Engineer: The target is a RelE/ParE family toxin from a Campylobacterales type II toxin-antitoxin system. Where does the 94-residue minibinder sit on it?

Target: MVWNVEFVNEKAKSEFVELPQELLARGTRIIELLERKGNAVGEPHTKNIGDGLFEIRIKASNRIARSIYCYEVNKRIIVLLTFIKKSNKIPKNMLDLAKIKGF

Starting binder: NEDEDDKLSKEDELLIVEVIRYVLKRYEEKGKKTKKEIFKEVADMMKDHSKKYGPIKPFAFMIMGEAALAILDGDEKMSAEYLAIVENLEKKNQ

A model of the two together, with the target as the first chain:
């Protein structure tokens, strides 16, 4: 079986292809698995997060990228968002945003 | 420098407010929209913003993605933290 992986728009595509090298390489391998196996791909590569929404978990070293995707008719997989979670530190800008109120 | 990637533009701050409040509202409406429908709308909002104002800063993008996931999972603690950020941004931009 062959599934078609698409991006919902050009921004969604640029988010994925502009991932740092190691994350892009691992994410591309998971996309290739999805192209061949579709909904038979499961953990640890993909997770059902409910209501027709799925997540690709792309791990490399101490960074995680999350790609959010859904299934559509005719064996189409549509990637909606891809972003990097900085998992090993409190983002300085979140702390700064929390302090905006004070001064 | 690298500090520019961490800075938020006013337009990105307003987008953070818009996206998080949208997701909070849809979560409170319980079942009127699926997570799939909500994320498709968020993706459209980000695309439209990026088309008008240029690339969204990575920090803004991460906040909105993580907030949407946490809120739709029902994580009340994280939802309260993201709401506090939104309220501070709203006051800053009044």
């Amino acid at each position: 079986m062959v599934w078609n992986v698409e991006f919902v728009n050009e921004k969604a595509k640029s988010e994925f292809v502009e991932l740092p090298q190691e994350l892009l390489a691992r994410g591309t391998r998971i996309i290739e698995l999805l192209e061949r196996k579709g909904n038979a791909v499961g953990e640890p590569h993909t997770k059902n997060i409910g209501d027709g929404l799925f997540e690709i978990r792309i791990k490399a070293s101490n960074r995680i990228a999350r790609s959010i995707y859904c299934y559509e008719v005719n064996k189409r997989i549509i990637v909606l968002l891809t972003f990097i979670k900085k998992s090993n530190k409190i983002p300085k800008n979140m702390l700064d945003l929390a302090k905006i109120k004070g001064f | 420098n690298e500090d520019e990637d961490d800075k938020l533009s006013k337009e990105d701050e307003l987008l953070i407010v818009e996206v998080i409040r949208y997701v909070l509202k849809r979560y409170e409406e319980k079942g009127k929209k699926t997570k799939k429908e909500i994320f498709k709308e968020v993706a459209d909002m980000m695309k439209d913003h990026s088309k008008k104002y240029g690339p969204i800063k990575p920090f803004a993008f991460m906040i909105m993605g993580e907030a949407a996931l946490a809120i739709l999972d029902g994580d009340e603690k994280m939802s309260a933290e993201y709401l506090a950020i939104v309220e501070n941004l709203e006051k800053k931009n009044q």

Analyst: It covers target strands bearing L53, I68, L80 and F83, and reaches the helices around K11 and M94 to A98. All structures and binding effects here are computed by a model, not measured. Each round is compared with the template, the best design so far.

Engineer: What do the binder mutations L8Q and E66R do together?

Analyst: The modelled interface deteriorates sharply, and no reliable pose remains. Binder L8 lay against target L97, while binder E66 formed a salt bridge with target R66 and touched its F83 and K85. Arginine probably meets repulsion there, though making position 8 polar could also contribute.

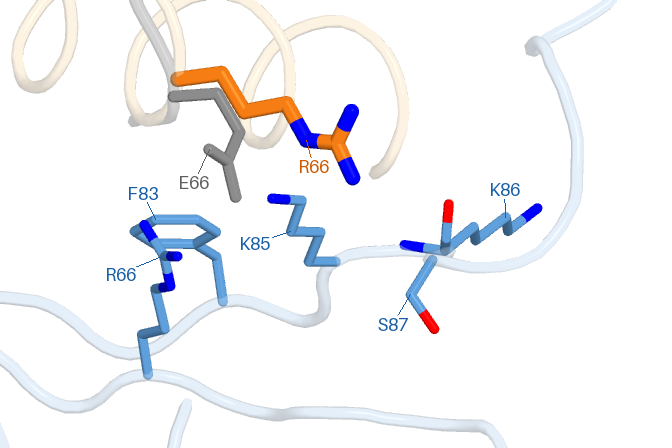
E66R overlaid on the template's pose near target R66, F83 and K85, with the old side chain gray, the new one orange and target residues blue. In every panel, a dashed line is a polar contact in that particular model; a bond that most other predictions lack is treated as absent in the text.

Engineer: And L69Q?

Analyst: It is expected to hurt badly. Leucine rested on target I68, F83 and R66, and the variant cannot be placed with confidence. A polar amide likely suits this largely hydrophobic patch poorly.

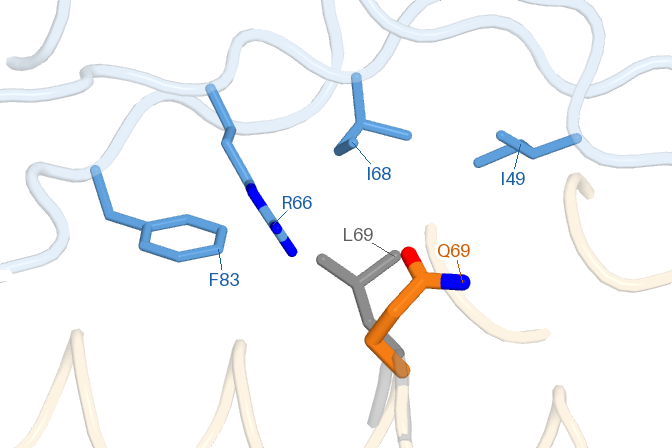
L69Q overlaid on the template's pose, with target I49, R66, I68 and F83.

Engineer: How does F59Y fare?

Analyst: The modelled interface deteriorates severely. Phenylalanine sat against target N93, M94 and L97, whereas tyrosine yields no dependable pose. Its added hydroxyl may lack room or a hydrogen-bond partner.

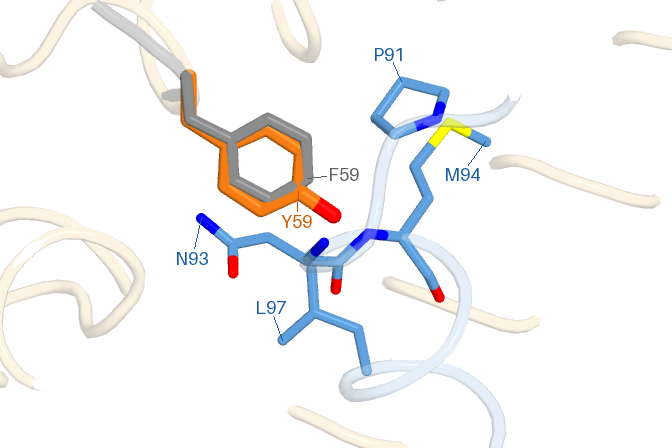
F59Y overlaid on the template's pose, with target P91, N93, M94 and L97.

Engineer: What about F59A with N88L?

Analyst: Predicted binding is about level, so the template stays. Alanine only grazes target P91. Binder N88 hydrogen-bonded to the backbone of target A98, which leucine merely brushes. The ring at 59 seems dispensable in this pairing, although the two mutations could offset each other.

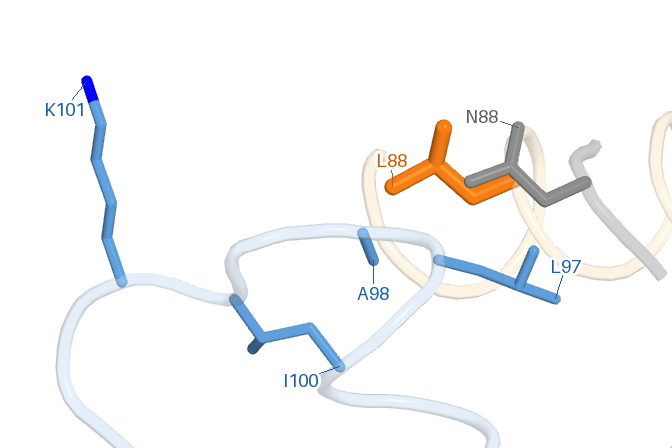
N88L beside target L97, A98, I100 and K101.

Engineer: What happens with K35L and K36R?

Analyst: The pair is expected to hurt, and the pose becomes uncertain. Binder K35 hydrogen-bonded to the backbone of target I49. Binder K36 did likewise with target Y71 and formed a salt bridge with target E72. Leucine's side chain cannot donate a hydrogen bond, and arginine keeps the charge in a different shape, so either could be responsible.

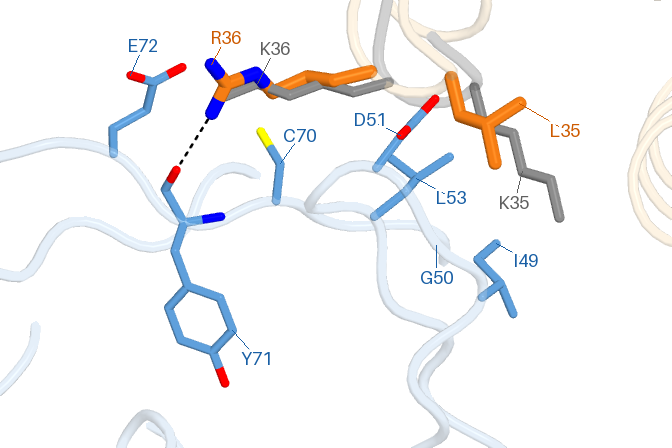
K35L and K36R near target I49, D51, L53, Y71 and E72.

Engineer: And the round with K40E?

Analyst: The modelled interface deteriorates greatly, leaving no trustworthy pose. Lysine paired with target E72 and leaned on target L80. Glutamate presumably turns that charge attraction into repulsion.

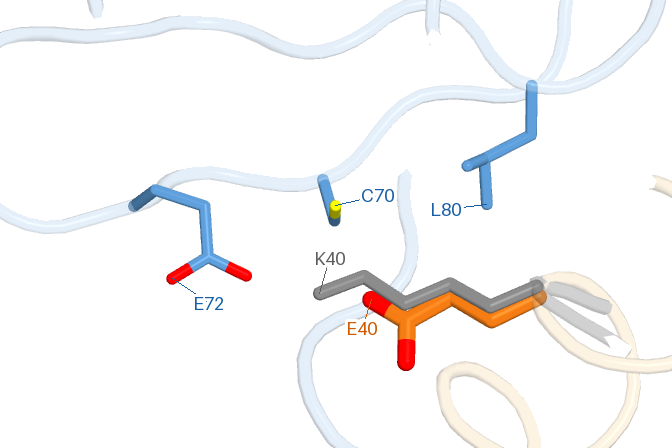
K40E with target C70, E72 and L80.

Engineer: What does I63S do?

Analyst: It is expected to hurt. Isoleucine hardly reached target L97, so direct contacts don't explain why serine leaves the pose in doubt. It may disturb the binder's own helix packing.

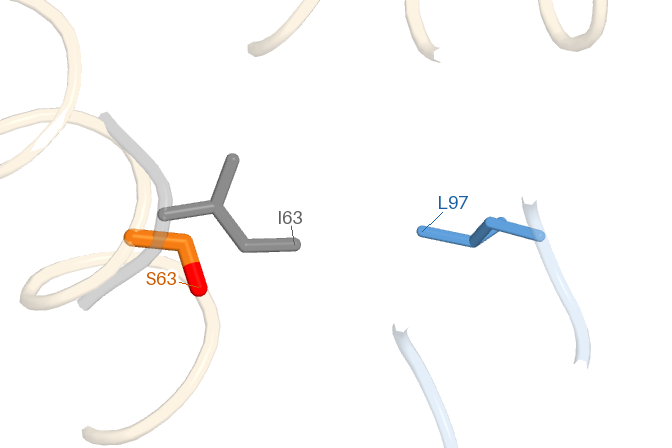
I63S overlaid on the template's pose near target L97.

Engineer: How about E81F?

Analyst: The modelled interface improves greatly, and this becomes the template. Glutamate, on the binder's last helix, had no steady partner on the target. Phenylalanine reaches target I90, M94, L95, A98 and F103, probably covering a hydrophobic surface that was underused. Elsewhere, binder M78 meets target I90, binder I85 meets target A98, and binder E66 adds a salt bridge to target K85.

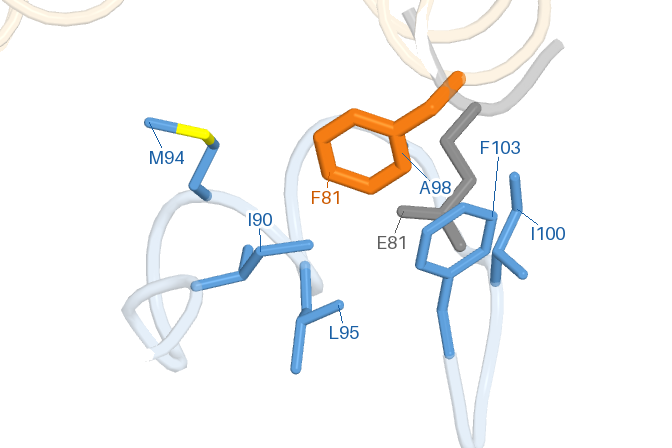
E81F among target I90, M94, L95, A98 and F103.

Engineer: What comes of K40F with K47Q?

Analyst: Together they are expected to help, and both are carried forward. Position 40 gives up its salt bridge to target E72 and now lies against target V8 and C70 as well as L80. Glutamine at 47 stays beside target N9 and adds a hydrogen bond to the backbone of target K11, while binder A43 gains a backbone hydrogen bond to N9. The benefit could come from hydrophobic packing, the new bonds or less positive charge beside K11, so neither mutation gets sole credit.

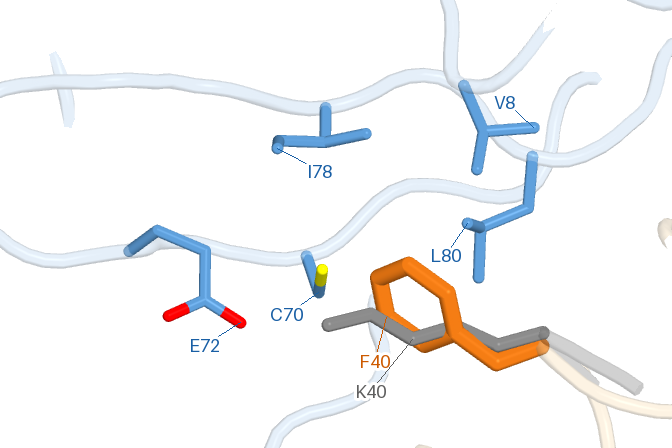
K40F with target V8, C70, E72, I78 and L80.

Engineer: And N88D on that template?

Analyst: The modelled interface deteriorates steeply. Asparagine hydrogen-bonded to the backbone of target L97 and A98, whereas aspartate only rests against L97. Binder L8 and F59 also lose target L97, and binder M78 loses target I90, despite some new contacts elsewhere. Since leucine at 88 was tolerated alongside F59A, a negative charge near backbone carbonyls may matter more than the lost bonds.

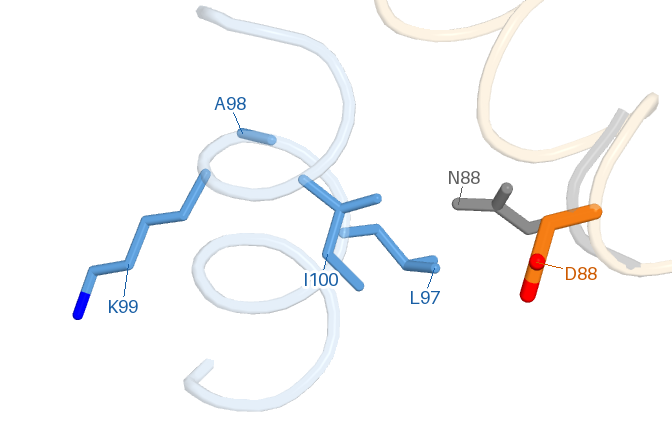
N88D beside target L97, A98, K99 and I100.

Engineer: What about Q47N?

Analyst: The modelled interface holds steady, and the template keeps glutamine. Asparagine still touches target N9 and bonds to the backbone of target K11, so either amide appears able to reach.

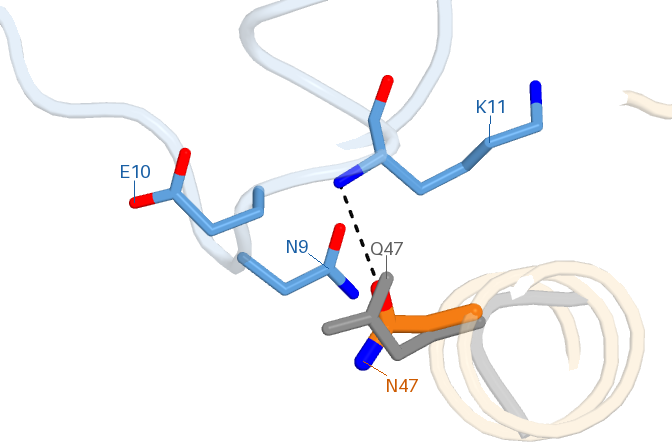
Q47N near target N9, E10 and K11.

Engineer: How does F61L turn out?

Analyst: The modelled interface improves, and the mutation joins the template. Phenylalanine contacted target E15, L81, T82 and F83, of which leucine retains only E15. Meanwhile binder M62 gains target F83, and binder K36 gains target G52. Perhaps the smaller side chain lets the binder settle differently, since its own contacts don't explain the gain.

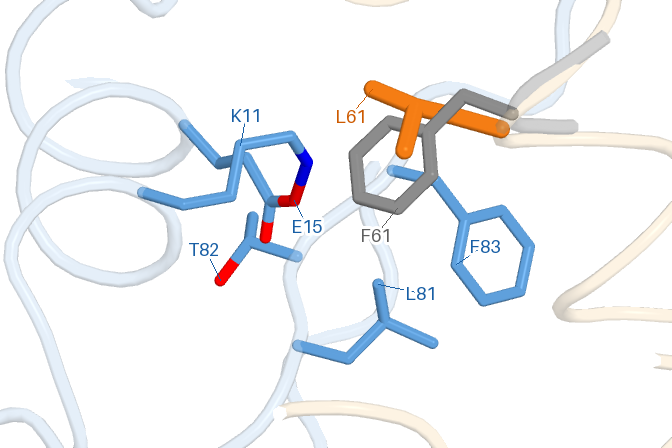
F61L with target K11, E15, L81, T82 and F83.

Engineer: What follows from T34S and F40E?

Analyst: They are expected to hurt greatly, with no convincing pose left. Binder T34, in a loop, touched target D51, and binder F40 covered target V8, C70, I78 and L80. Glutamate on that hydrophobic patch, near target E72, is the likelier cause given K40E, but T34S may contribute.

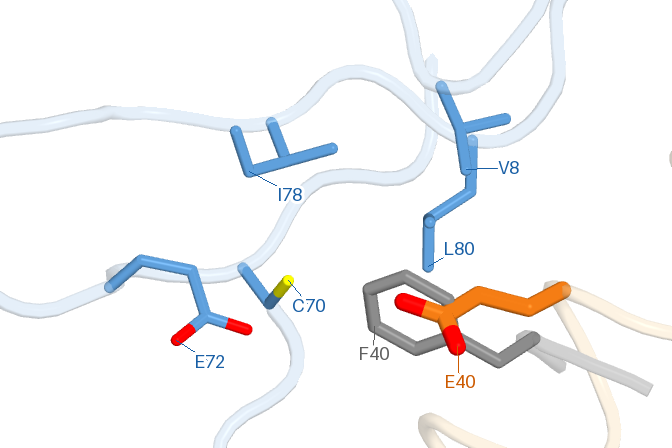
F40E among target V8, C70, E72, I78 and L80.

Engineer: And F40L?

Analyst: Predicted binding hardly moves, so phenylalanine stays. Leucine keeps only target L80 from that patch, suggesting that the ring's wider reach is not essential.

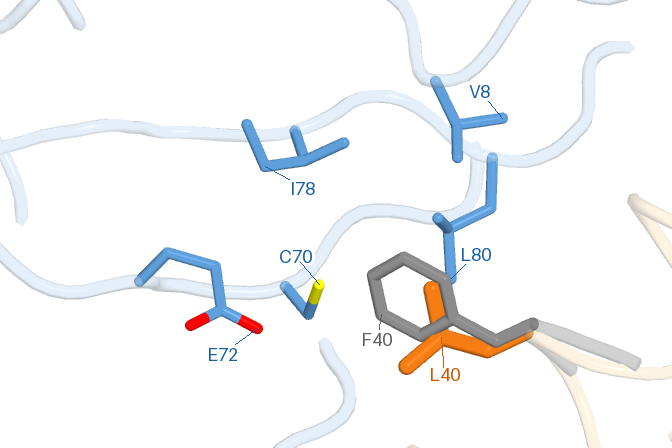
F40L beside target V8, C70, E72, I78 and L80.

Engineer: What does the G65F round show?

Analyst: The modelled interface deteriorates heavily. Glycine scarcely touched target L81 and F83, and phenylalanine presses on both. However, binder M46 loses target L81, binder E66 loses its packing against target K85, and binder L69 loses target I68. The ring probably wedges the surfaces apart.

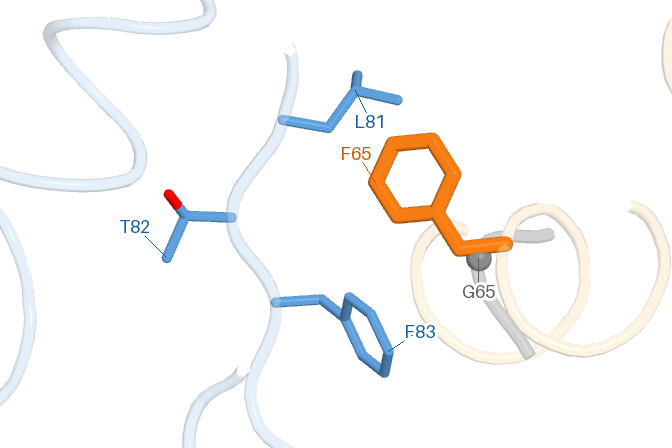
G65F with target L81, T82 and F83.

Engineer: How about D6S?

Analyst: It is expected neither to help nor to hurt, and the template is unchanged. Aspartate formed a salt bridge with target K86, while serine just skims target N93. That bridge, from near the binder's N-terminus, apparently contributes little.

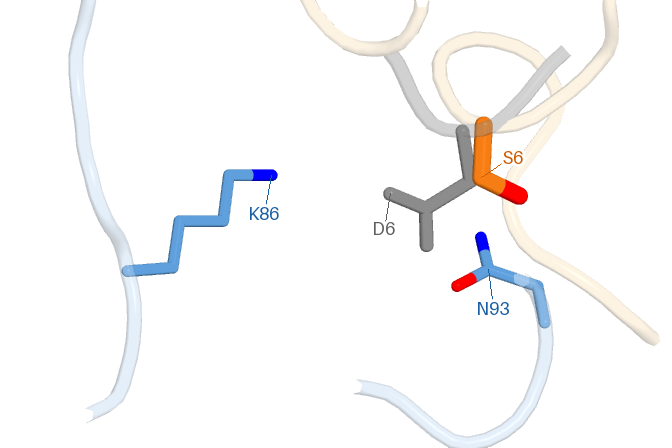
D6S near target K86 and N93.

Engineer: Which design comes out best overall?

Analyst: The one carrying K40F, K47Q, F61L and E81F. Its interface is confidently modelled, and its predicted binding is far better than that of the starting design.

Its sequence: NEDEDDKLSKEDELLIVEVIRYVLKRYEEKGKKTKKEIFFEVADMMQDHSKKYGPIKPFALMIMGEAALAILDGDEKMSAFYLAIVENLEKKNQ

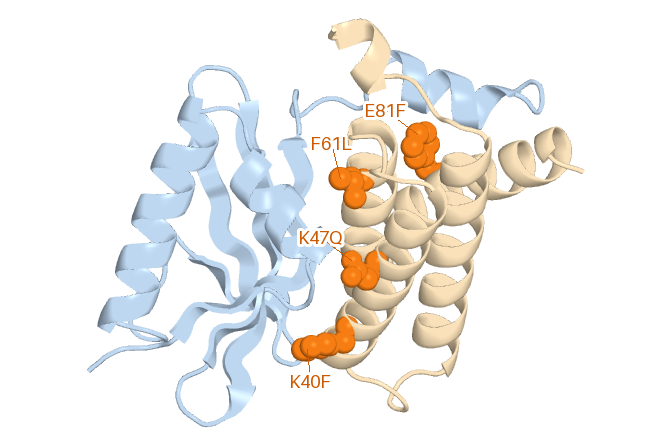
The whole final complex, with the target pale blue, the binder pale orange and the side chains of K40F, K47Q, F61L and E81F as orange spheres.

Engineer: So what does this target want from a binder?

Analyst: The predictions favor hydrophobic side chains on separate patches: phenylalanine at binder 81 against target I90, M94, L95 and A98, leucine at 69 against target I68 and F83, and phenylalanine or leucine at 40 over target L80. Around these, they favor an amide at binder 47 for the backbone of target K11. They also support keeping binder N88 and, on evidence from paired mutations only, binder K35, K36 and E66.

Fit seems to count for more than bulk, with leucine preferred to phenylalanine at binder 61 and glycine strongly preferred to it at 65. The predictions also argue against a negative charge at binder 40 or 88, tyrosine at 59, serine at 63 and glutamine at 69.